# Fitting a minibinder to 8-oxo-dGTP diphosphatase

The starting design is a 70-residue minibinder that lays a short strand along a strand of its target, 8-oxo-dGTP diphosphatase from Eubacteriales.

Target sequence: MEIEFYDLGEIDDAKLEFAVINVTYQDKLVLVKHKDRDTWEIPGGHREEGESINTTAARELFEETGAKKFDIKPISEYSVAKGQSTTYGRLYVGVILEMGQLPGLEITEVKLFDKLPQNLTYPNIQPHLHNRVYKNDKFNMHKTITVVE

Starting design: MILALFLGGEEHMLVNYDDLKKILEFAKKHGMTDEEFGEFVRKGYNYKKLSEKEKKIYEELVELVKKLEQ

The predicted pose of the binder on its target:
């Protein structure tokens, strides 16, 4: 499994299938737990037909965290290569300004963390997506987040 | 401005999701995908080049955005 990062615009927009949103609320990381799992995930999800990738980011953030107001910024594109399959996505950073109620779909819990936890759903992917944002001052909107090695 | 979400770029996008839903519903009402709506918004920067149908839709969009900014 290989992960690569690209500048915004390097990947044909039509190939972008996922949005991943590294967000904080009250200076803490926001992670979510899928109802079928006991592991934590960075908010994100799959682009729907006819949807722009920025709309995907906003929709998934609302659906997975219940955030009503937020400030997000695209920072890079990424690929995940697994065998002969490659998936492309866009990585965002942001801050939730106002939380609402969780819509009650696929996510059973939203939790705030001081640092990335050990039990991640995608432990070979998500630390890299996290570090792309928080190890690089260029992209980091929030300097209190602990960088994970 | 909420419309910035549809224009692309590297800038911060301040989103009120309730307002975004109303904009998305507007685009759908007029038969546009999100991507088509983004192109429509960009085309509206040159209002003179819009068709009469497009001008009417654009004017409706301006009124909607004004209501959301109150």
């Amino acid at each position: 499994m290989e992960i690569e990062f690209y500048d915004l615009g390097e990947i044909d927009d039509a190939k972008l299938e996922f949005a991943v949103i590294n967000v904080t609320y009250q200076d803490k990381l926001v992670l979510v737990k899928h109802k079928d799992r006991d592991t934590w995930e960075i908010p994100g999800g799959h682009r729907e037909e006819g949807e722009s990738i920025n709309t995907t980011a906003a929709r998934e953030l609302f659906e997975e965290t219940g955030a009503k107001k937020f400030d997000i910024k695209p920072i890079s594109e990424y690929s995940v290569a697994k065998g002969q399959s490659t998936t492309y996505g866009r990585l965002y950073v942001g801050v939730i300004l106002e939380m609402g109620q969780l819509p009650g779909l696929e996510i059973t819990e939203v939790k705030l963390f001081d640092k990335l936890p050990q039990n991640l759903t995608y432990p070979n992917i998500q630390p890299h997506l996290h570090n792309r944002v928080y190890k690089n001052d260029k992209f980091n909107m929030h300097k209190t987040i602990t960088v994970v090695e | 401005m909420i419309l910035a979400l549809f224009l692309g770029g590297e800038e911060h996008m301040l989103v009120n999701y309730d307002d975004l839903k109303k904009i998305l519903e507007f685009a759908k009402k007029h038969g546009m995908t999100d991507e088509e709506f983004g192109e429509f918004v960009r085309k509206g920067y040159n209002y003179k080049k819009l068709s009469e149908k497009e001008k009417k839709i654009y004017e409706e969009l301006v009124e909607l955005v004004k209501k959301l900014e109150q």

Binder residues M13, V15 and Y17 form backbone hydrogen bonds with target I72, F70 and K68, respectively. From the binder's helices, L5, L24 and D34 gather around target T55, itself in a helix. Below, residues belong to the binder unless marked as the target's. All structures and binding effects here are predicted by computation, not measured.

## Candidate 1

Problem: What do G9E in a loop, L24K in helix 2 and E35K in helix 3 do together?

Solution: Predicted affinity holds about level, so the starting design remains the working design. K24 trades packing against target T55 for a salt bridge with target E51, while position 35 loses its bridge to target R47. E9 only grazes the surface. The effects may cancel, or each may be small.

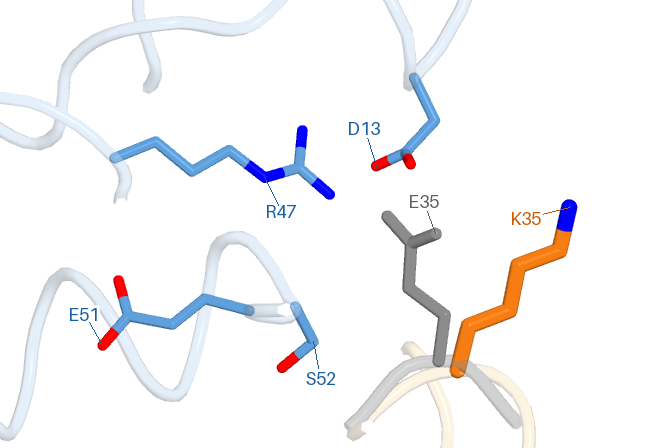
E35K near target D13, R47, E51 and S52, with the old side chain gray, the new one orange and target residues blue. These views use one predicted model apiece and draw its polar contacts as dashes; a bond that most other predictions lack is treated as absent in the text.

## Candidate 2

Problem: What if the loop takes E10W alongside E35Q?

Solution: Predicted affinity scarcely moves, and neither change is kept. W10 adds contact with target G9 and a backbone hydrogen bond to target K73. Neutral Q35 gives up both attraction to target R47 and repulsion from target D13, perhaps an even exchange.

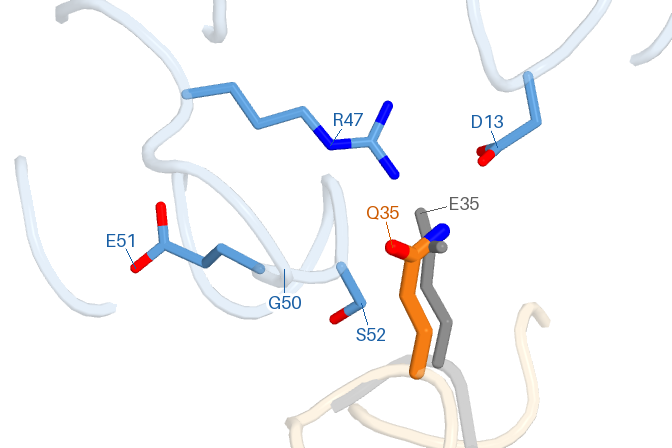
E35Q beside target D13, R47 and G50.

## Candidate 3

Problem: How do L14N in the strand and Y17Q in helix 2 fare?

Solution: Predicted affinity decreases, and the working design stands. Q17 keeps the backbone bond but loses the ring's contacts with target A58, R59 and F70. Position 14 is peripheral before and after, so lost aromatic packing is the likelier cause.

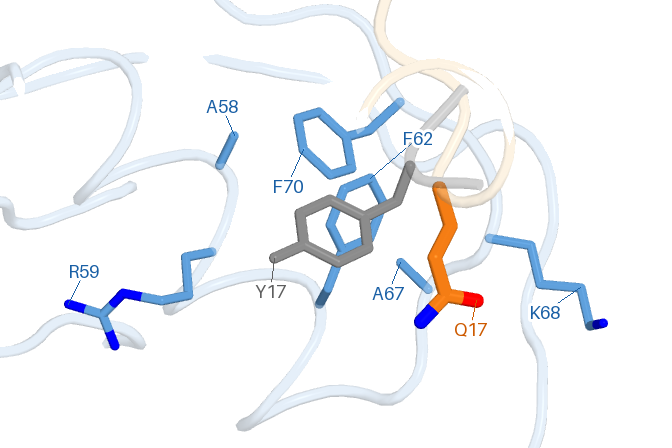
Y17Q among target A58, R59, F62 and F70.

## Candidate 4

Problem: What follows from E11D in the loop and M13Y in the strand?

Solution: Predicted affinity increases, and both changes enter the working design. Y13 loses contact with target Y92 but retains the other packing and adds a hydrogen bond to target N54. A ring with a polar tip plausibly suits this partly polar patch, although a contribution from the outlying D11 cannot be excluded.

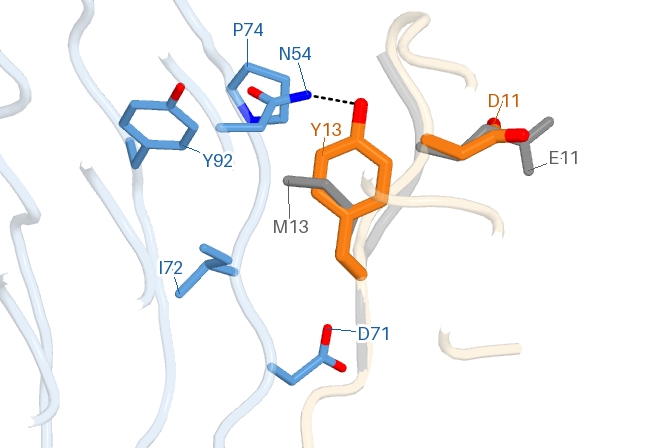
M13Y and E11D with target N54, I72, P74 and Y92.

## Candidate 5

Problem: Suppose E10Y joins V15M in the strand and D34N in helix 3. What happens?

Solution: Predicted affinity decreases sharply, and the changes are dropped. No reliable bound arrangement emerges. Previously, V15 rests against target F70 and D34 hydrogen-bonds to target G50, S52 and T55; disturbing either site could be responsible.

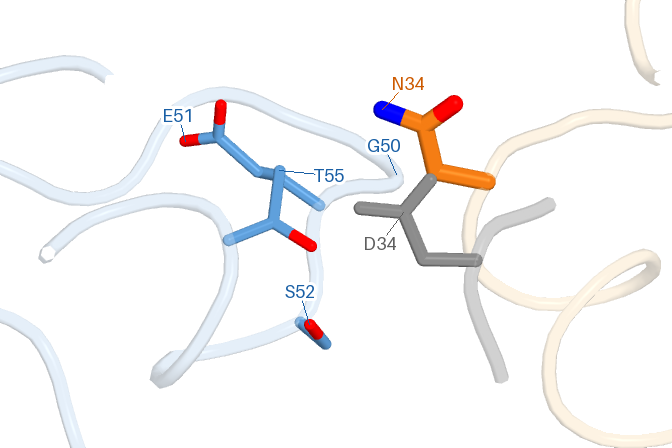
D34N beside target G50, E51, S52 and T55.

## Candidate 6

Problem: What about N16M and Y17D, where the strand meets helix 2?

Solution: A large decrease in predicted affinity rules the pair out, and the binder's placement becomes uncertain. N16 normally lies against target K69. Small, charged aspartate probably cannot replace tyrosine against the hydrophobic rings of target F62 and F70.

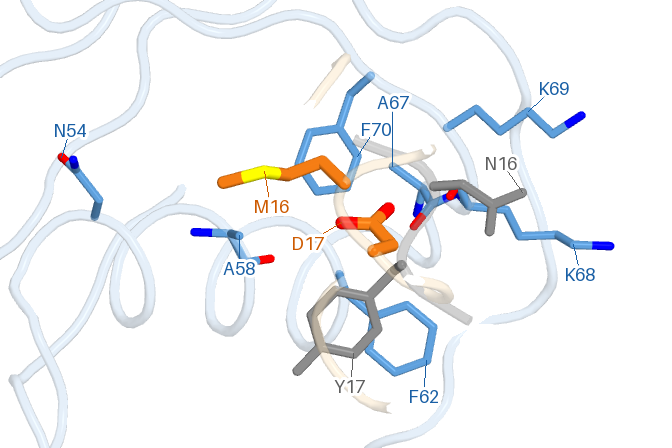
Y17D and N16M laid onto the earlier design's pose, near target F62, K69 and F70.

## Candidate 7

Problem: Where does D18Y in helix 2 lead when paired with D34Q?

Solution: Predicted affinity decreases, so neither is adopted. Y18 gains packing against target F62 and K68. Q34 keeps hydrogen bonds to target S52 and T55 but loses the backbone bond to target G50, suggesting that the longer side chain fits this target loop less well.

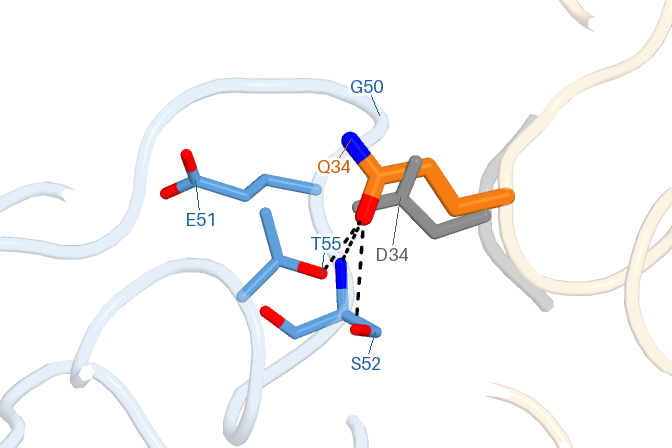
D34Q with target G50, E51, S52 and T55.

## Candidate 8

Problem: How does the interface respond to L5Y in helix 1 and V15W?

Solution: Predicted affinity decreases steeply, and the working design stays. The complex cannot be modelled with confidence. Larger rings may crowd the places where L5 meets target N54 and V15 meets target F70.

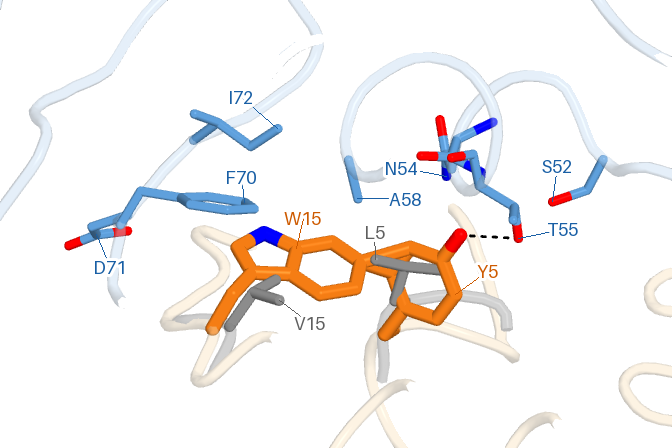
V15W and L5Y near target N54, T55 and F70.

## Candidate 9

Problem: What comes of L20F and L24K, both in helix 2?

Solution: Predicted affinity increases, making this the working design. Where L20 only brushes target A58, F20 packs against target T55 and A58. K24 again bridges to target E51, and binder F6 gains contact with target T55. Fuller coverage of the target helix may explain the gain, but neither change is tested alone.

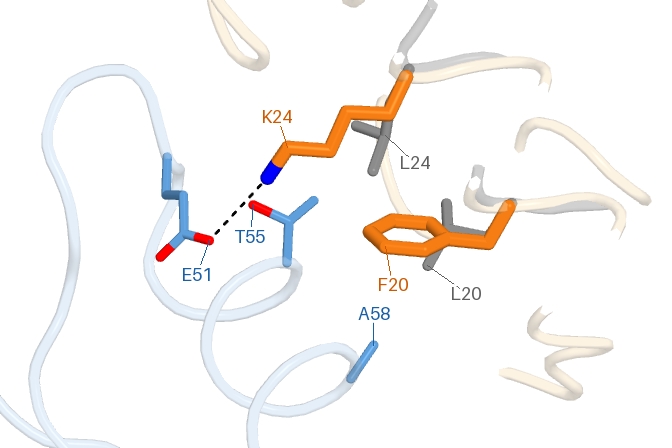
L20F and L24K facing target E51, T55 and A58.

## Candidate 10

Problem: What is the effect of L5V, D34N and E35L?

Solution: Predicted affinity decreases greatly, and all are discarded. Without a dependable pose, the new contacts are unknown. The changes shorten a side chain touching target N54 and T55 and remove the acidic pair opening helix 3. D34N also appears in candidate 5, which makes it a suspect.

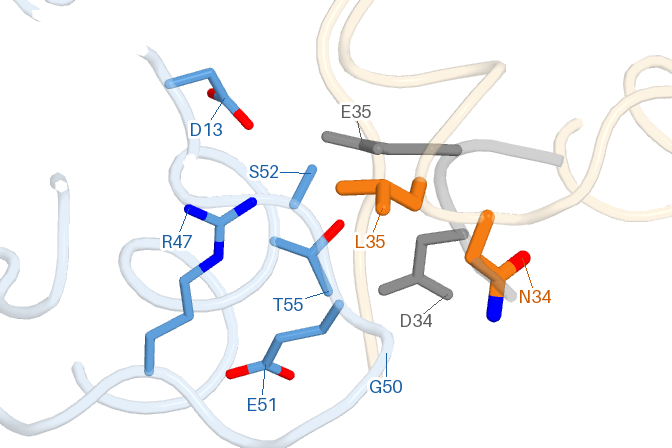
D34N and E35L near target R47, G50, S52 and T55.

## Candidate 11

Problem: And if L5S, D18Y and K24R come together?

Solution: There is a large decrease in predicted affinity, so nothing carries forward. S5 loses leucine's packing against target N54 and T55. R24 keeps the bridge to target E51 but approaches positively charged target R59. Either could outweigh Y18's added contact with target F62 and K68.

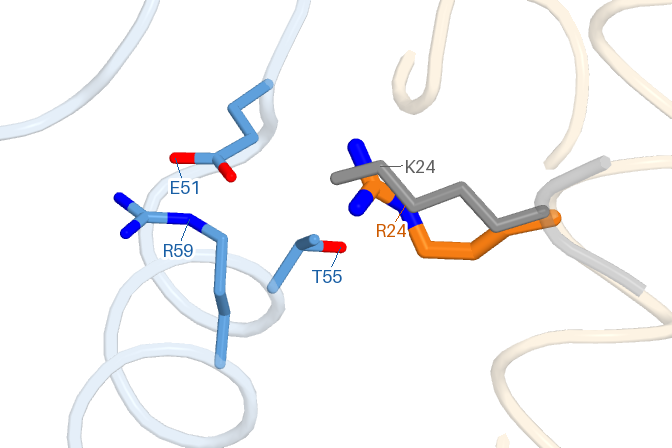
K24R with target E51, T55 and R59.

## Candidate 12

Problem: How does the loop change H12Y play out with N16G and Y17R?

Solution: Predicted affinity decreases sharply, and the candidate is set aside. Its binding geometry is unresolved. H12 previously touches target D71 and K73, glycine may loosen the strand, and arginine probably suits target F62 and F70 less well than tyrosine does.

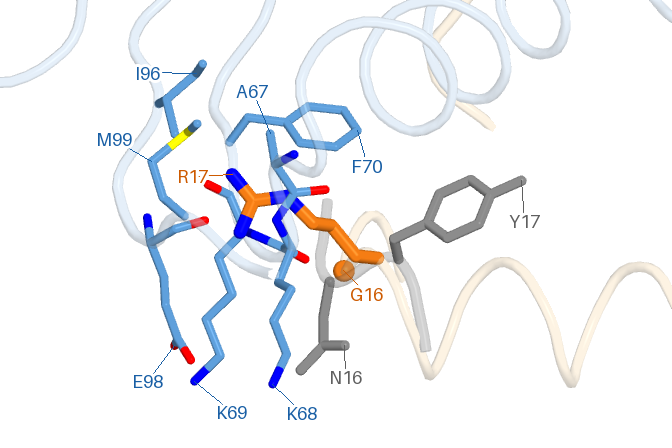
Y17R and N16G overlaid on the earlier design's pose, near target K68, K69 and F70.

## Candidate 13

Problem: What do D18A, F20M and E35Q bring?

Solution: Predicted affinity decreases, leaving the working design in place. M20 still touches target T55 and A58, though a flexible chain may cover them less well than a ring. A18 loses a marginal contact with target K68. Q35 loses the bridge to target R47, a loss that candidate 2 tolerates.

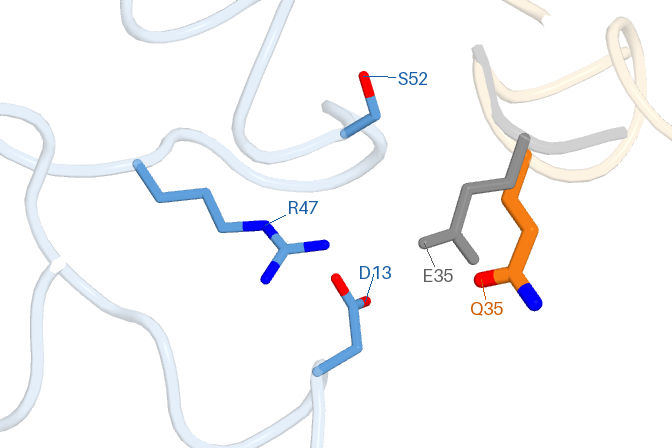
E35Q near target D13, R47 and S52.

## Candidate 14

Problem: Which way do Y13E, V15A and D34E move the prediction?

Solution: Predicted affinity decreases steeply, and none is retained. No trustworthy complex emerges. Plausibly, the strand loses packing against target P74 and F70, while the longer acid at 34 fits poorly beside target T55.

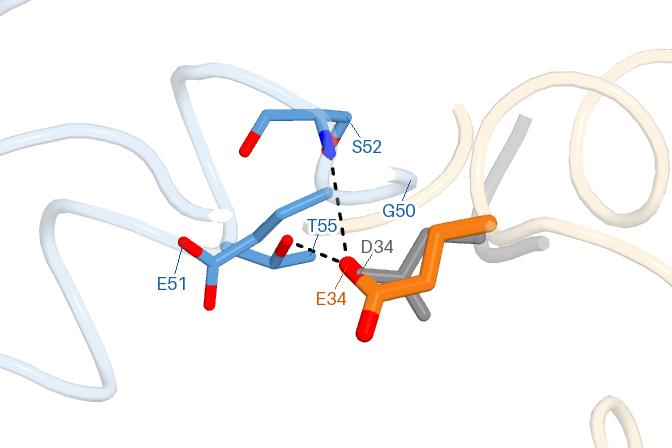
D34E among target G50, E51, S52 and T55.

## Candidate 15

Problem: What happens with G9D, Y13M and, in helix 4, K67R?

Solution: Predicted affinity decreases, so the working design is unchanged. Positions 9 and 67 make no lasting target contact. M13 actually packs more widely than Y13 does here, reaching target N54, I72 and Y92. The contacts do not explain the result, though it agrees with candidate 4 in favoring tyrosine.

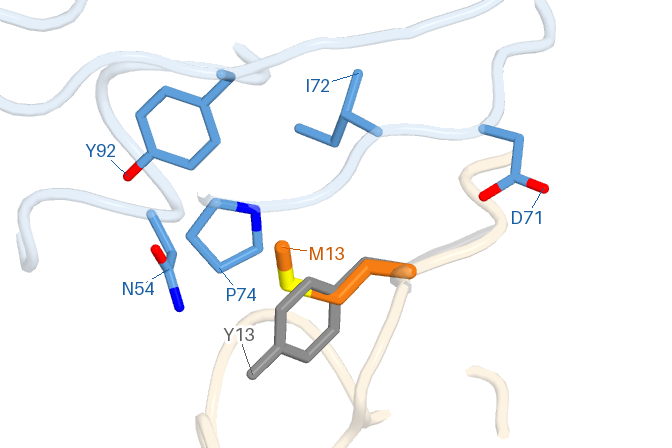
Y13M with target N54, I72, P74 and Y92.

## Candidate 16

Problem: What does L14S in the strand do alongside E52K in helix 4?

Solution: Predicted affinity is essentially unchanged, and the pair is left behind. Serine's hydroxyl replaces glancing leucine contacts with a hydrogen bond to target D71, while K52 stays off the interface. An added hydrogen bond need not bring a net gain.

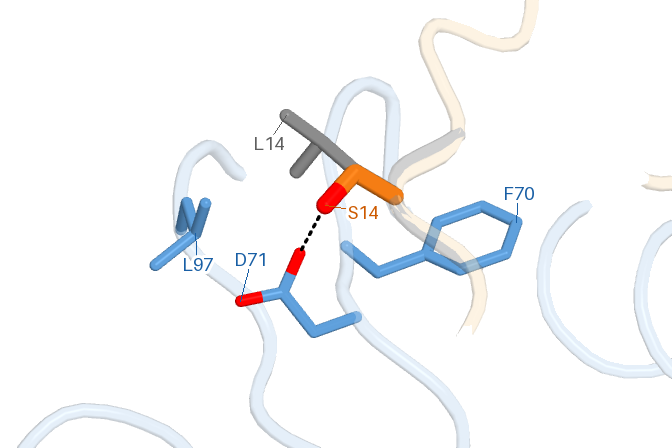
L14S beside target F70, D71 and L97.

## Candidate 17

Problem: What if L14S comes instead with M1S at the N-terminus and L7A in helix 1?

Solution: Predicted affinity increases, and all three join the working design. S14 again bonds to target D71. Y13 regains its hydrogen bond to target N54 and packing against target N54 and I72, while Y17 loses target A58. Neither S1 nor A7 steadily touches the target, so any contribution from them is presumably indirect.

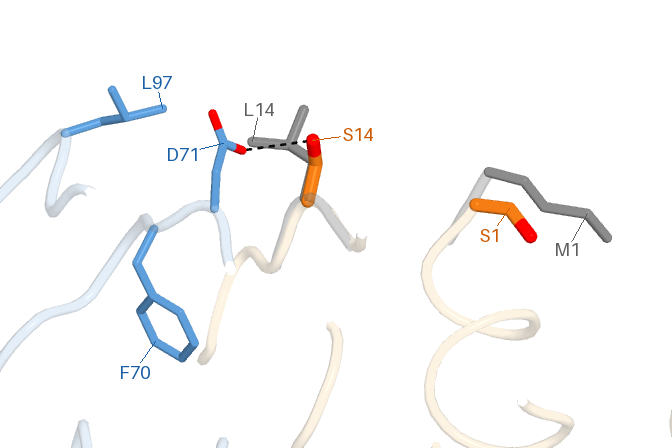
L14S and M1S, with target F70, D71 and L97.

## Candidate 18

Problem: How do the charge changes N16D and E35K add up?

Solution: Predicted affinity stays about the same, and neither is kept. D16 gains a salt bridge with target K69, whereas K35 turns attraction to target R47 into repulsion but ends the repulsion from target D13. These effects may offset one another.

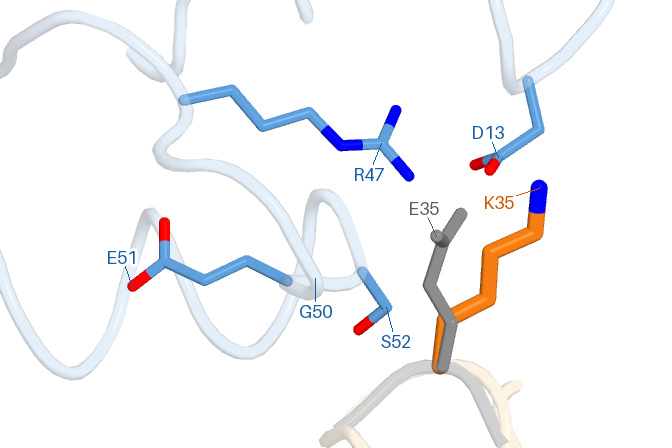
E35K beside target D13, R47 and G50.

## What this target wants

The best design is candidate 17, with predicted affinity far above the start. It carries M1S, L7A, E11D, M13Y, L14S, L20F and L24K.

Final design: SILALFAGGEDHYSVNYDDFKKIKEFAKKHGMTDEEFGEFVRKGYNYKKLSEKEKKIYEELVELVKKLEQ

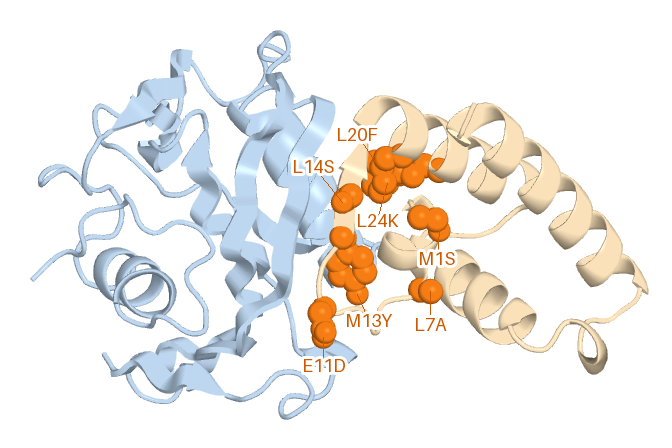
The final complex, with the target pale blue, the binder pale orange and side chains that differ from the start as orange spheres.

The predictions favor backbone pairing with target K68, F70 and I72, supported by tyrosine at 13 for target N54 and P74, compact valine at 15, and tyrosine at 17 for target F62 and F70. Around target T55, they favor leucine at 5, phenylalanine at 20 and a short, hydrogen-bonding aspartate at 34. Serine at 14 and lysine at 24 accompany gains but also appear in neutral candidates, and the lysine's salt bridge is not evident in the final model. Position 35 is comparatively tolerant.

The changes to avoid are polar or charged replacements for the ring at 17, larger or smaller side chains at 5 and 15, and lengthening or neutralizing D34. Every candidate containing one decreases predicted affinity, although each carries other changes too.